An alanine, offering only a methyl group, lay amid long charged side chains on a helix of bacterial 2-C-methyl-D-erythritol 2,4-cyclodiphosphate synthase. That helix, its adjoining loop and a neighboring helix formed the target site for an 88-residue minibinder. All structures and binding effects described here were model predictions, and experiments might show otherwise.

Target sequence: MNIRIGNGYDIHRLAQERKLILGGVEISHSLGLLGHSDADVLTHAIMDAMLGALSLGDIGHYFPPSDDKWAGADSLMLLDRVNNLIQEQGWKVGNIDSVVVAERPKLKPHIQKMREKLAAVLQIEPNQVGVKATTNEKLGPVGEEKGICAYAVVLLVVSG

Starting binder sequence: DRERLEEARFKYKYDFNMYRWKGNIEAIRKALYEFARELRKIIKDIKDKELRELLKEVIKELEKMAKRVNEKNLKEIAEEYIKLLRRI

Co-folded model of the target and the binder:
Amino acid sequence: MNIRIGNGYDIHRLAQERKLILGGVEISHSLGLLGHSDADVLTHAIMDAMLGALSLGDIGHYFPPSDDKWAGADSLMLLDRVNNLIQEQGWKVGNIDSVVVAERPKLKPHIQKMREKLAAVLQIEPNQVGVKATTNEKLGPVGEEKGICAYAVVLLVVSG
Amino acid sequence: DRERLEEARFKYKYDFNMYRWKGNIEAIRKALYEFARELRKIIKDIKDKELRELLKEVIKELEKMAKRVNEKNLKEIAEEYIKLLRRI
Repeated sequence: MNIRIGNGYDIHRLAQERKLILGGVEISHSLGLLGHSDADVLTHAIMDAMLGALSLGDIGHYFPPSDDKWAGADSLMLLDRVNNLIQEQGWKVGNIDSVVVAERPKLKPHIQKMREKLAAVLQIEPNQVGVKATTNEKLGPVGEEKGICAYAVVLLVVSG
Repeated sequence: DRERLEEARFKYKYDFNMYRWKGNIEAIRKALYEFARELRKIIKDIKDKELRELLKEVIKELEKMAKRVNEKNLKEIAEEYIKLLRRI
């Protein structure tokens, strides 16, 4: 079979004195996401989806939180490393669809730039990277603005 | 230094595509020349003869692309660039 599918999920806690970075875009907000890297939850979900499509585990296997080498790392650079790994396996990204779940801030003005940045790293077109945003209807930790989560689905195709 | 090479490859891949989305030919040309210049610095520290010869070829190809890129051939240049980056 010349196609593979993977999915990924990630959640990060909102905290003061952190930058909010999603899909490589820094977004002005009073809170940002807490994590070992830049805590870009959307990019992390995409990486997990890519690894999952080839049964290669998750980003924690390749970029352990216990390894200070990755402290503060730019998640787009980590995405590039994952993309190189799948290409070494003979695969490339066909397309992506994703959802970011957040109450605030409004993400709609930033979505196109997220798509562009992710596509630039993956060497695909922005129209191959779907990014959607929704609230959690004020339900649960995400709805209470305690965190932001993301889901991603990735289609990999055999590279020529 | 393989780490320097990997970081340069990432930066100039990213910049090329970001400028391509805007159709900014002169920024693309500048980025291609800058990548070639950075590879010339990196190559000085490379002991592996095969890698050095590969990088010399890549530098030449980058400069050729920079010379000829325009609005009409950008799609073809982008495809060539992807293939070139996969070699390193």

The binder laid its first helix across the site. Toward one end, its Phe10 rested against the target's Leu76, Met77, Asp80 and Val121. Farther along, its Tyr14, Asn17, Met18 and Trp21 gathered around that alanine, Ala120, and the nearby target residues. Salt bridges joined the binder's Glu6, Lys13 and Arg20 to the target's Arg81, Asp80 and Glu125, respectively. Each mutant carried one swap in the binder and was compared with the working design, the best found up to that point.

The p.Lys13Arg swap was predicted to be strongly deleterious. Like lysine, arginine paired with the target's Asp80 and lay against Gln123. Elsewhere, however, the binder lost hydrogen bonds from Arg9 to the target's Asn84 and from Trp21 to the backbone of its Glu116, and binder Ile82 left Gln123. The broader guanidinium group may have preserved the charge pair at the cost of shifting the helix.

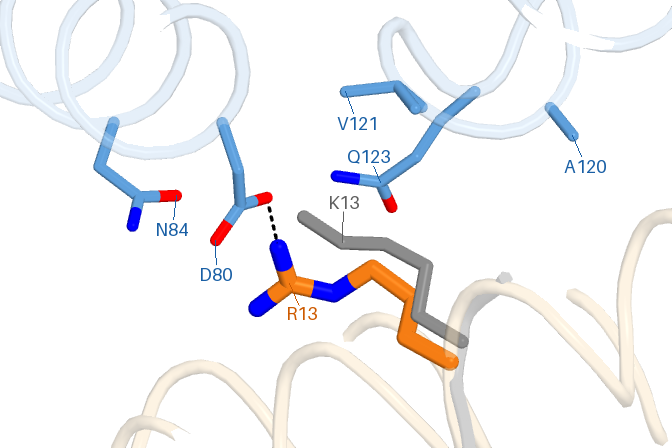
The p.Lys13Arg swap near target Asp80, Val121 and Gln123, with the old side chain gray, the new one orange and target residues blue. In every panel, a dashed line is a polar contact in that particular model; the text counts only contacts that most of the models share.

The p.Glu6Pro mutant ranked far lower. Proline only grazed the target's Arg81, with which glutamate had formed a salt bridge, and the hydrogen bonds from binder Arg9 and Trp21 disappeared. New bridges from binder Glu3 to target Lys69 and Arg81 did not compensate. Besides removing a charge, proline probably disturbed the helix, since it has no backbone NH to donate.

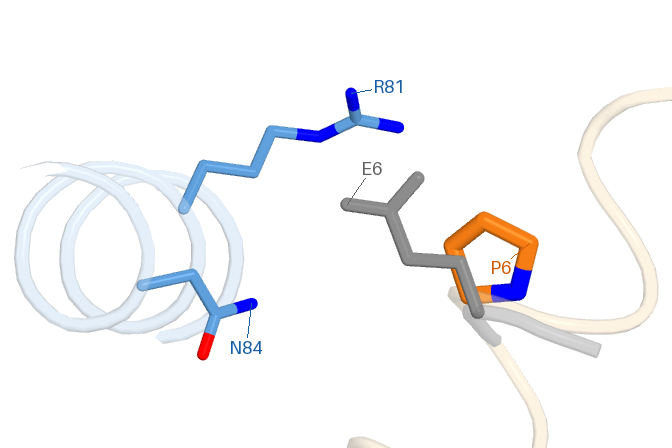
The p.Glu6Pro swap with target Arg81 and Asn84.

At the next position, p.Glu7Thr was predicted to impair binding. Glutamate had leaned on the target's Met77, which threonine scarcely reached. A short, branched side chain apparently left the methionine less well covered.

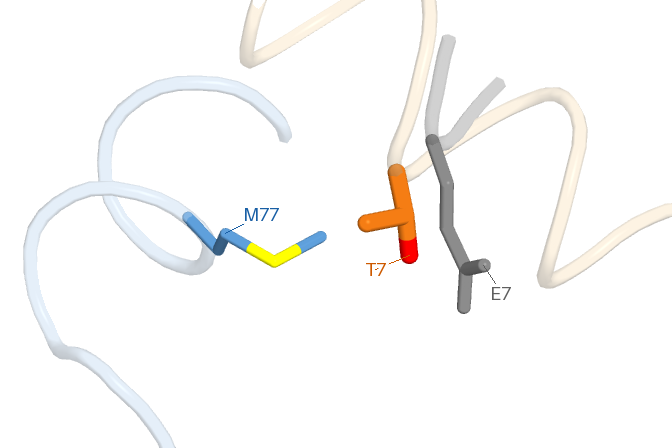
The p.Glu7Thr swap beside target Met77.

The p.Glu7Phe swap was computed to be favorable and entered the working design. Phenylalanine kept the contact with target Met77, while binder Glu6 also settled against that residue and binder Lys13 gained a hydrogen bond to the backbone of target Val121. An aromatic face suits methionine's polarizable, sulfur-containing side chain, which plausibly made it a better partner than glutamate.

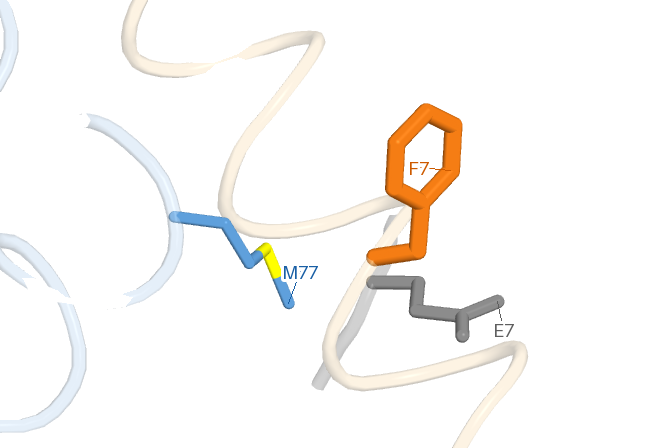
The p.Glu7Phe swap beside target Met77.

One helical turn earlier, p.Glu3Trp was predicted to impair binding severely. Glutamate had made no lasting contact, whereas tryptophan reached the target's Trp70 and Met77. Farther along the helix, though, binder Met18 left target Lys117, Trp21 lost its hydrogen bond, and Lys22 drew away from target Lys113. Accommodating the large ring at one end may have pried the other end loose.

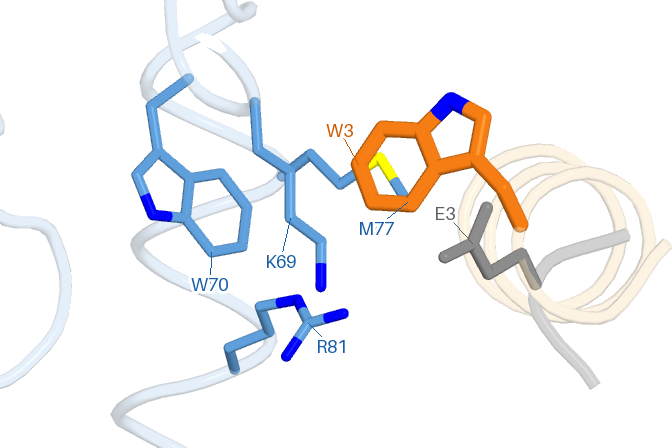
The p.Glu3Trp swap with target Lys69, Trp70, Met77 and Arg81.

The p.Trp21Asn mutant ranked lower. Tryptophan had spread over the target's Glu116, Ala119, Ala120, Glu125 and Pro126 and donated a hydrogen bond to the Glu116 backbone; asparagine retained only Pro126. Binder Met18 lost target Lys117, Arg20 lost its salt bridge, and Lys13 exchanged its bond to target Val121 for one to Asn84. The small amide seemed unable to cover this broad patch or to steady its neighbors.

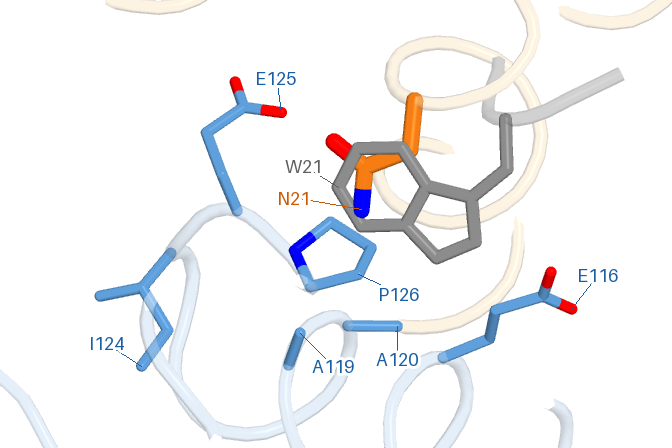
The p.Trp21Asn swap among target Glu116, Ala119, Ala120, Glu125 and Pro126.

The p.Phe10Ala swap was computed to be highly unfavorable, and the binder could no longer be placed reliably on the target. The phenyl ring had spanned target Leu76, Met77, Asp80 and Val121, so reducing it to a methyl group presumably removed a hydrophobic anchor.

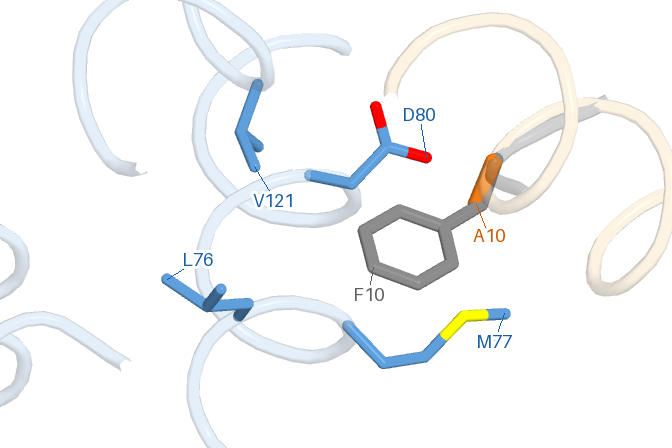
The p.Phe10Ala mutant laid onto the earlier design's pose, with target Leu76, Met77, Asp80 and Val121.

The p.Met18Tyr mutant ranked far lower and had no dependable binding geometry. Methionine had fitted along the target's Glu116, Lys117 and Ala120. Its flexible chain could probably follow that surface in a way that a rigid phenol ring could not.

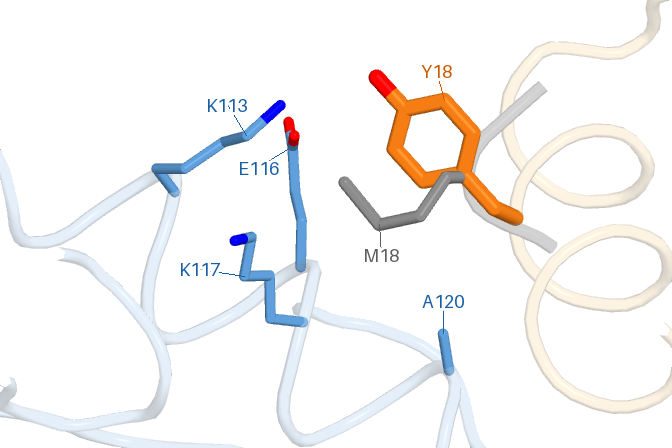
The p.Met18Tyr swap with target Lys113, Glu116, Lys117 and Ala120.

The p.Arg20Gln swap was predicted to be markedly deleterious. The salt bridge to target Glu125 vanished, and glutamine found no consistent partner. The backbone-directed hydrogen bonds of binder Lys13 and Trp21 went too, as did the contact of Met18 with target Lys117, suggesting that the charge pair had helped to seat the helix.

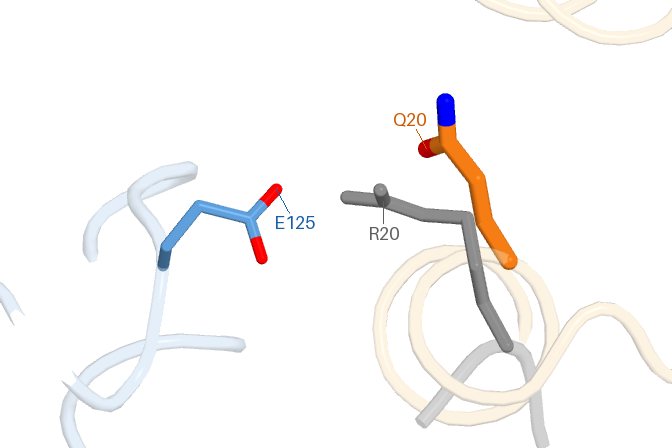
The p.Arg20Gln swap opposite target Glu125.

The p.Trp21Arg mutant ranked far lower, with its position on the target left uncertain. Arginine might seem a match for the target's Glu116 and Glu125, but tryptophan had lain against them and against Ala119, Ala120 and Pro126. The patch appeared to need a broad nonpolar face more than a countercharge.

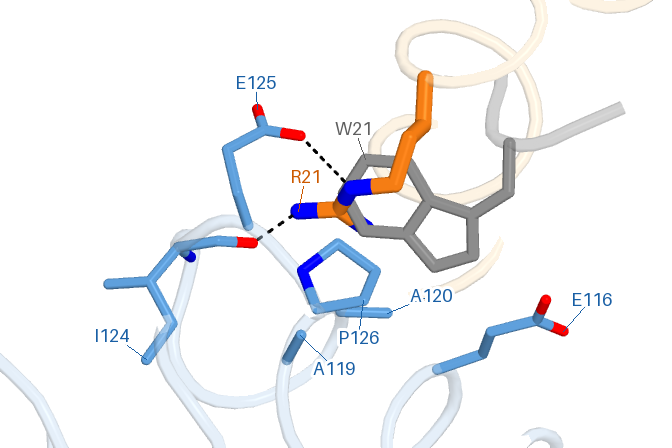
The p.Trp21Arg swap among target Glu116, Ala119, Ala120, Glu125 and Pro126.

The p.Phe10Leu swap was predicted to impair binding greatly, and no trustworthy arrangement of the complex emerged. Although hydrophobic, leucine is smaller than phenylalanine and not flat, and it probably could not reproduce the ring's fit between target Leu76, Met77 and Val121.

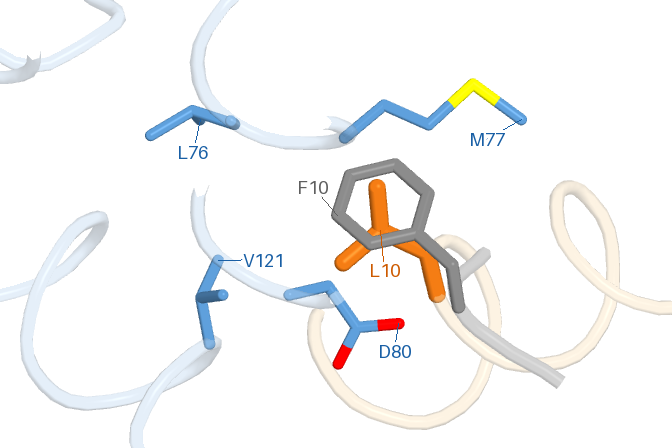
The p.Phe10Leu swap with target Leu76, Met77, Asp80 and Val121.

Its isomer, introduced by p.Phe10Ile, was computed to be highly unfavorable as well, again without a reliable placement. Isoleucine branches close to the backbone and favors helices less. Together with alanine and leucine, it suggested that this spot on the target required the ring's size and shape, beyond hydrophobicity alone.

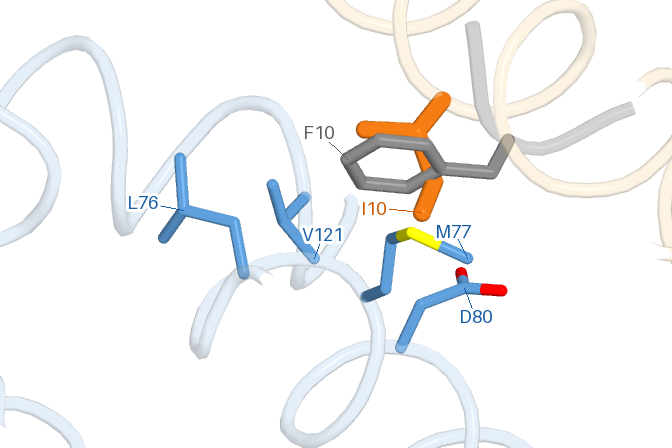
The p.Phe10Ile swap with target Leu76, Met77, Asp80 and Val121.

The p.Arg20Asn mutant ranked far lower. Asparagine did not hold on to target Glu125, and binder Lys13, Met18 and Trp21 suffered the same losses as with glutamine. Neither neutral amide replaced arginine, which pointed to a need for its charge, its reach or both.

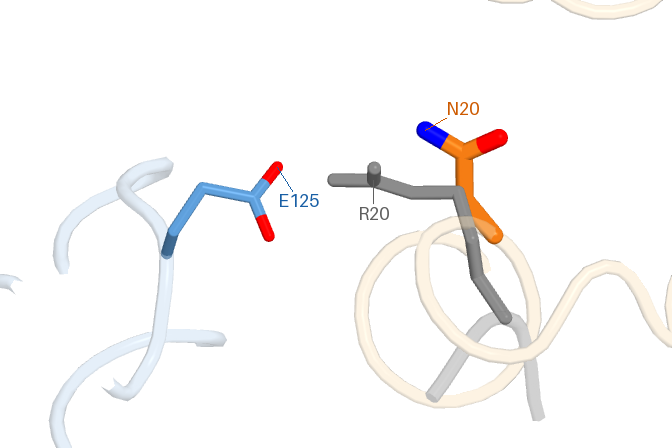
The p.Arg20Asn swap opposite target Glu125.

The p.Glu6Ile swap was predicted to be strongly deleterious. Glutamate had both touched the target's Met77 and paired with its Arg81, while isoleucine merely brushed them. The salt bridge was lost here as it had been with proline, so the charge probably mattered in its own right.

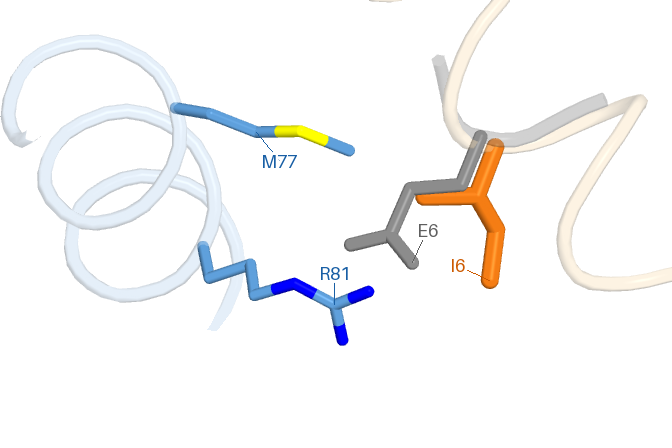
The p.Glu6Ile swap with target Met77 and Arg81.

On the binder's fourth helix, p.Ile82Lys was predicted to improve binding and was carried forward. Both residues lay against target Gln123, so the contacts did not explain the gain. Lysine's hydrocarbon stem and polar tip may simply have suited a glutamine neighbor better.

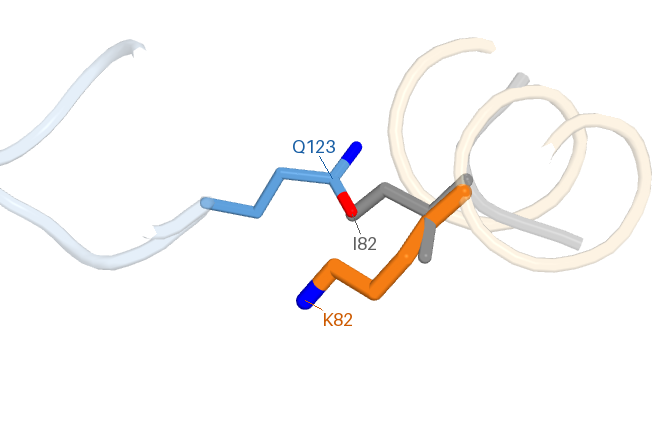
The p.Ile82Lys swap beside target Gln123.

The p.Glu3Asp swap was predicted to be neutral and was not retained. Glutamate had only skimmed the target's Lys69, and aspartate made no persistent contact. Shortening this peripheral side chain while keeping its charge apparently cost little.

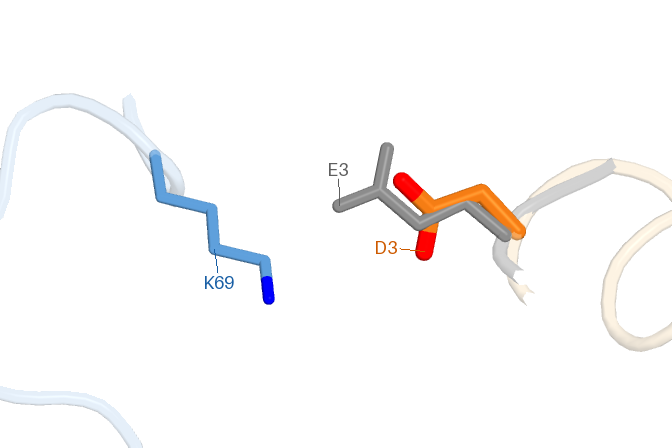
The p.Glu3Asp swap near target Lys69.

The p.Trp21Phe swap was predicted to be beneficial and joined the working design. Phenylalanine covered the same target residues, Glu116, Ala119, Ala120, Glu125 and Pro126, without the hydrogen bond to the Glu116 backbone. That bond was therefore dispensable in the model. The aromatic face, absent from asparagine and arginine, seemed to be what counted, and the smaller ring may have fitted more easily.

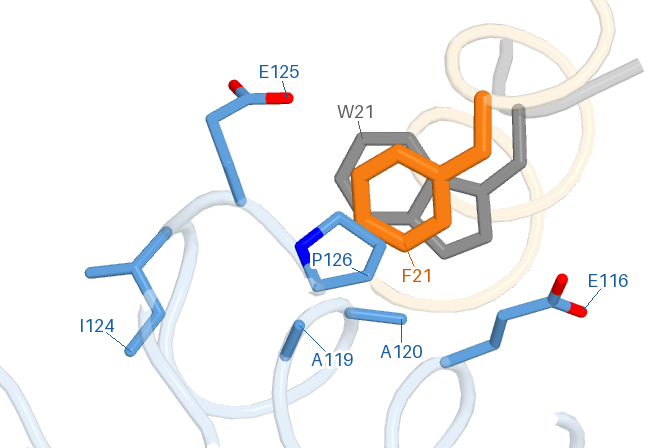
The p.Trp21Phe swap among target Glu116, Ala119, Ala120, Glu125 and Pro126.

Repeated with Phe21 and Lys82 in place, p.Met18Tyr ranked lower. This time the complex could be modelled, and tyrosine made only glancing contact with target Glu116 and Ala120, leaving Lys117 behind. Binder Lys22 traded its proximity to the like-charged target Lys113 for a salt bridge with Glu116, and binder Lys13 switched its hydrogen bond from target Val121 to Asn84. The improved charge pairing apparently did not repay the loss of methionine's close fit.

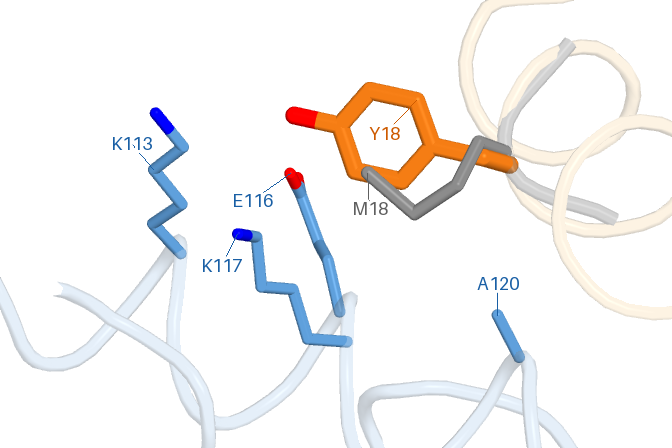
The p.Met18Tyr swap with target Lys113, Glu116, Lys117 and Ala120.

The best design overall combined p.Glu7Phe, p.Trp21Phe and p.Ile82Lys. It ranked far higher than the start, and its interface was predicted with confidence. In that model, binder Lys82 also donated a hydrogen bond to the backbone of target Gln123.

Final binder sequence: DRERLEFARFKYKYDFNMYRFKGNIEAIRKALYEFARELRKIIKDIKDKELRELLKEVIKELEKMAKRVNEKNLKEIAEEYKKLLRRI

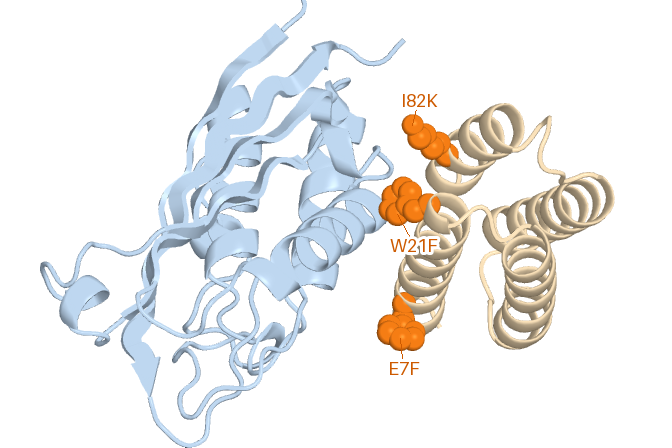
The final complex, with the target pale blue, the binder pale orange and the side chains that differ from the start shown as orange spheres.

Against this target, the predictions favored a binder helix with well-fitted nonpolar side chains: Phe7 on the target's Met77, Phe10 between its Leu76, Met77 and Val121, flexible Met18 along its Glu116, Lys117 and Ala120, and Phe21 over its Ala119, Ala120 and Pro126. Binder Tyr14 and Asn17 also met Ala120 but were never varied. Around these, the predictions favored binder Glu6 opposite target Arg81, Lys13 opposite Asp80, Arg20 opposite Glu125 and Lys82 beside Gln123. They disfavored aliphatic replacements at binder position 10, threonine at 7, asparagine or arginine at 21, tyrosine at 18, and uncharged substitutes at 6 or 20. Tryptophan at 3 and arginine at 13 were also disfavored, as each added or preserved local contacts while others were lost along the helix.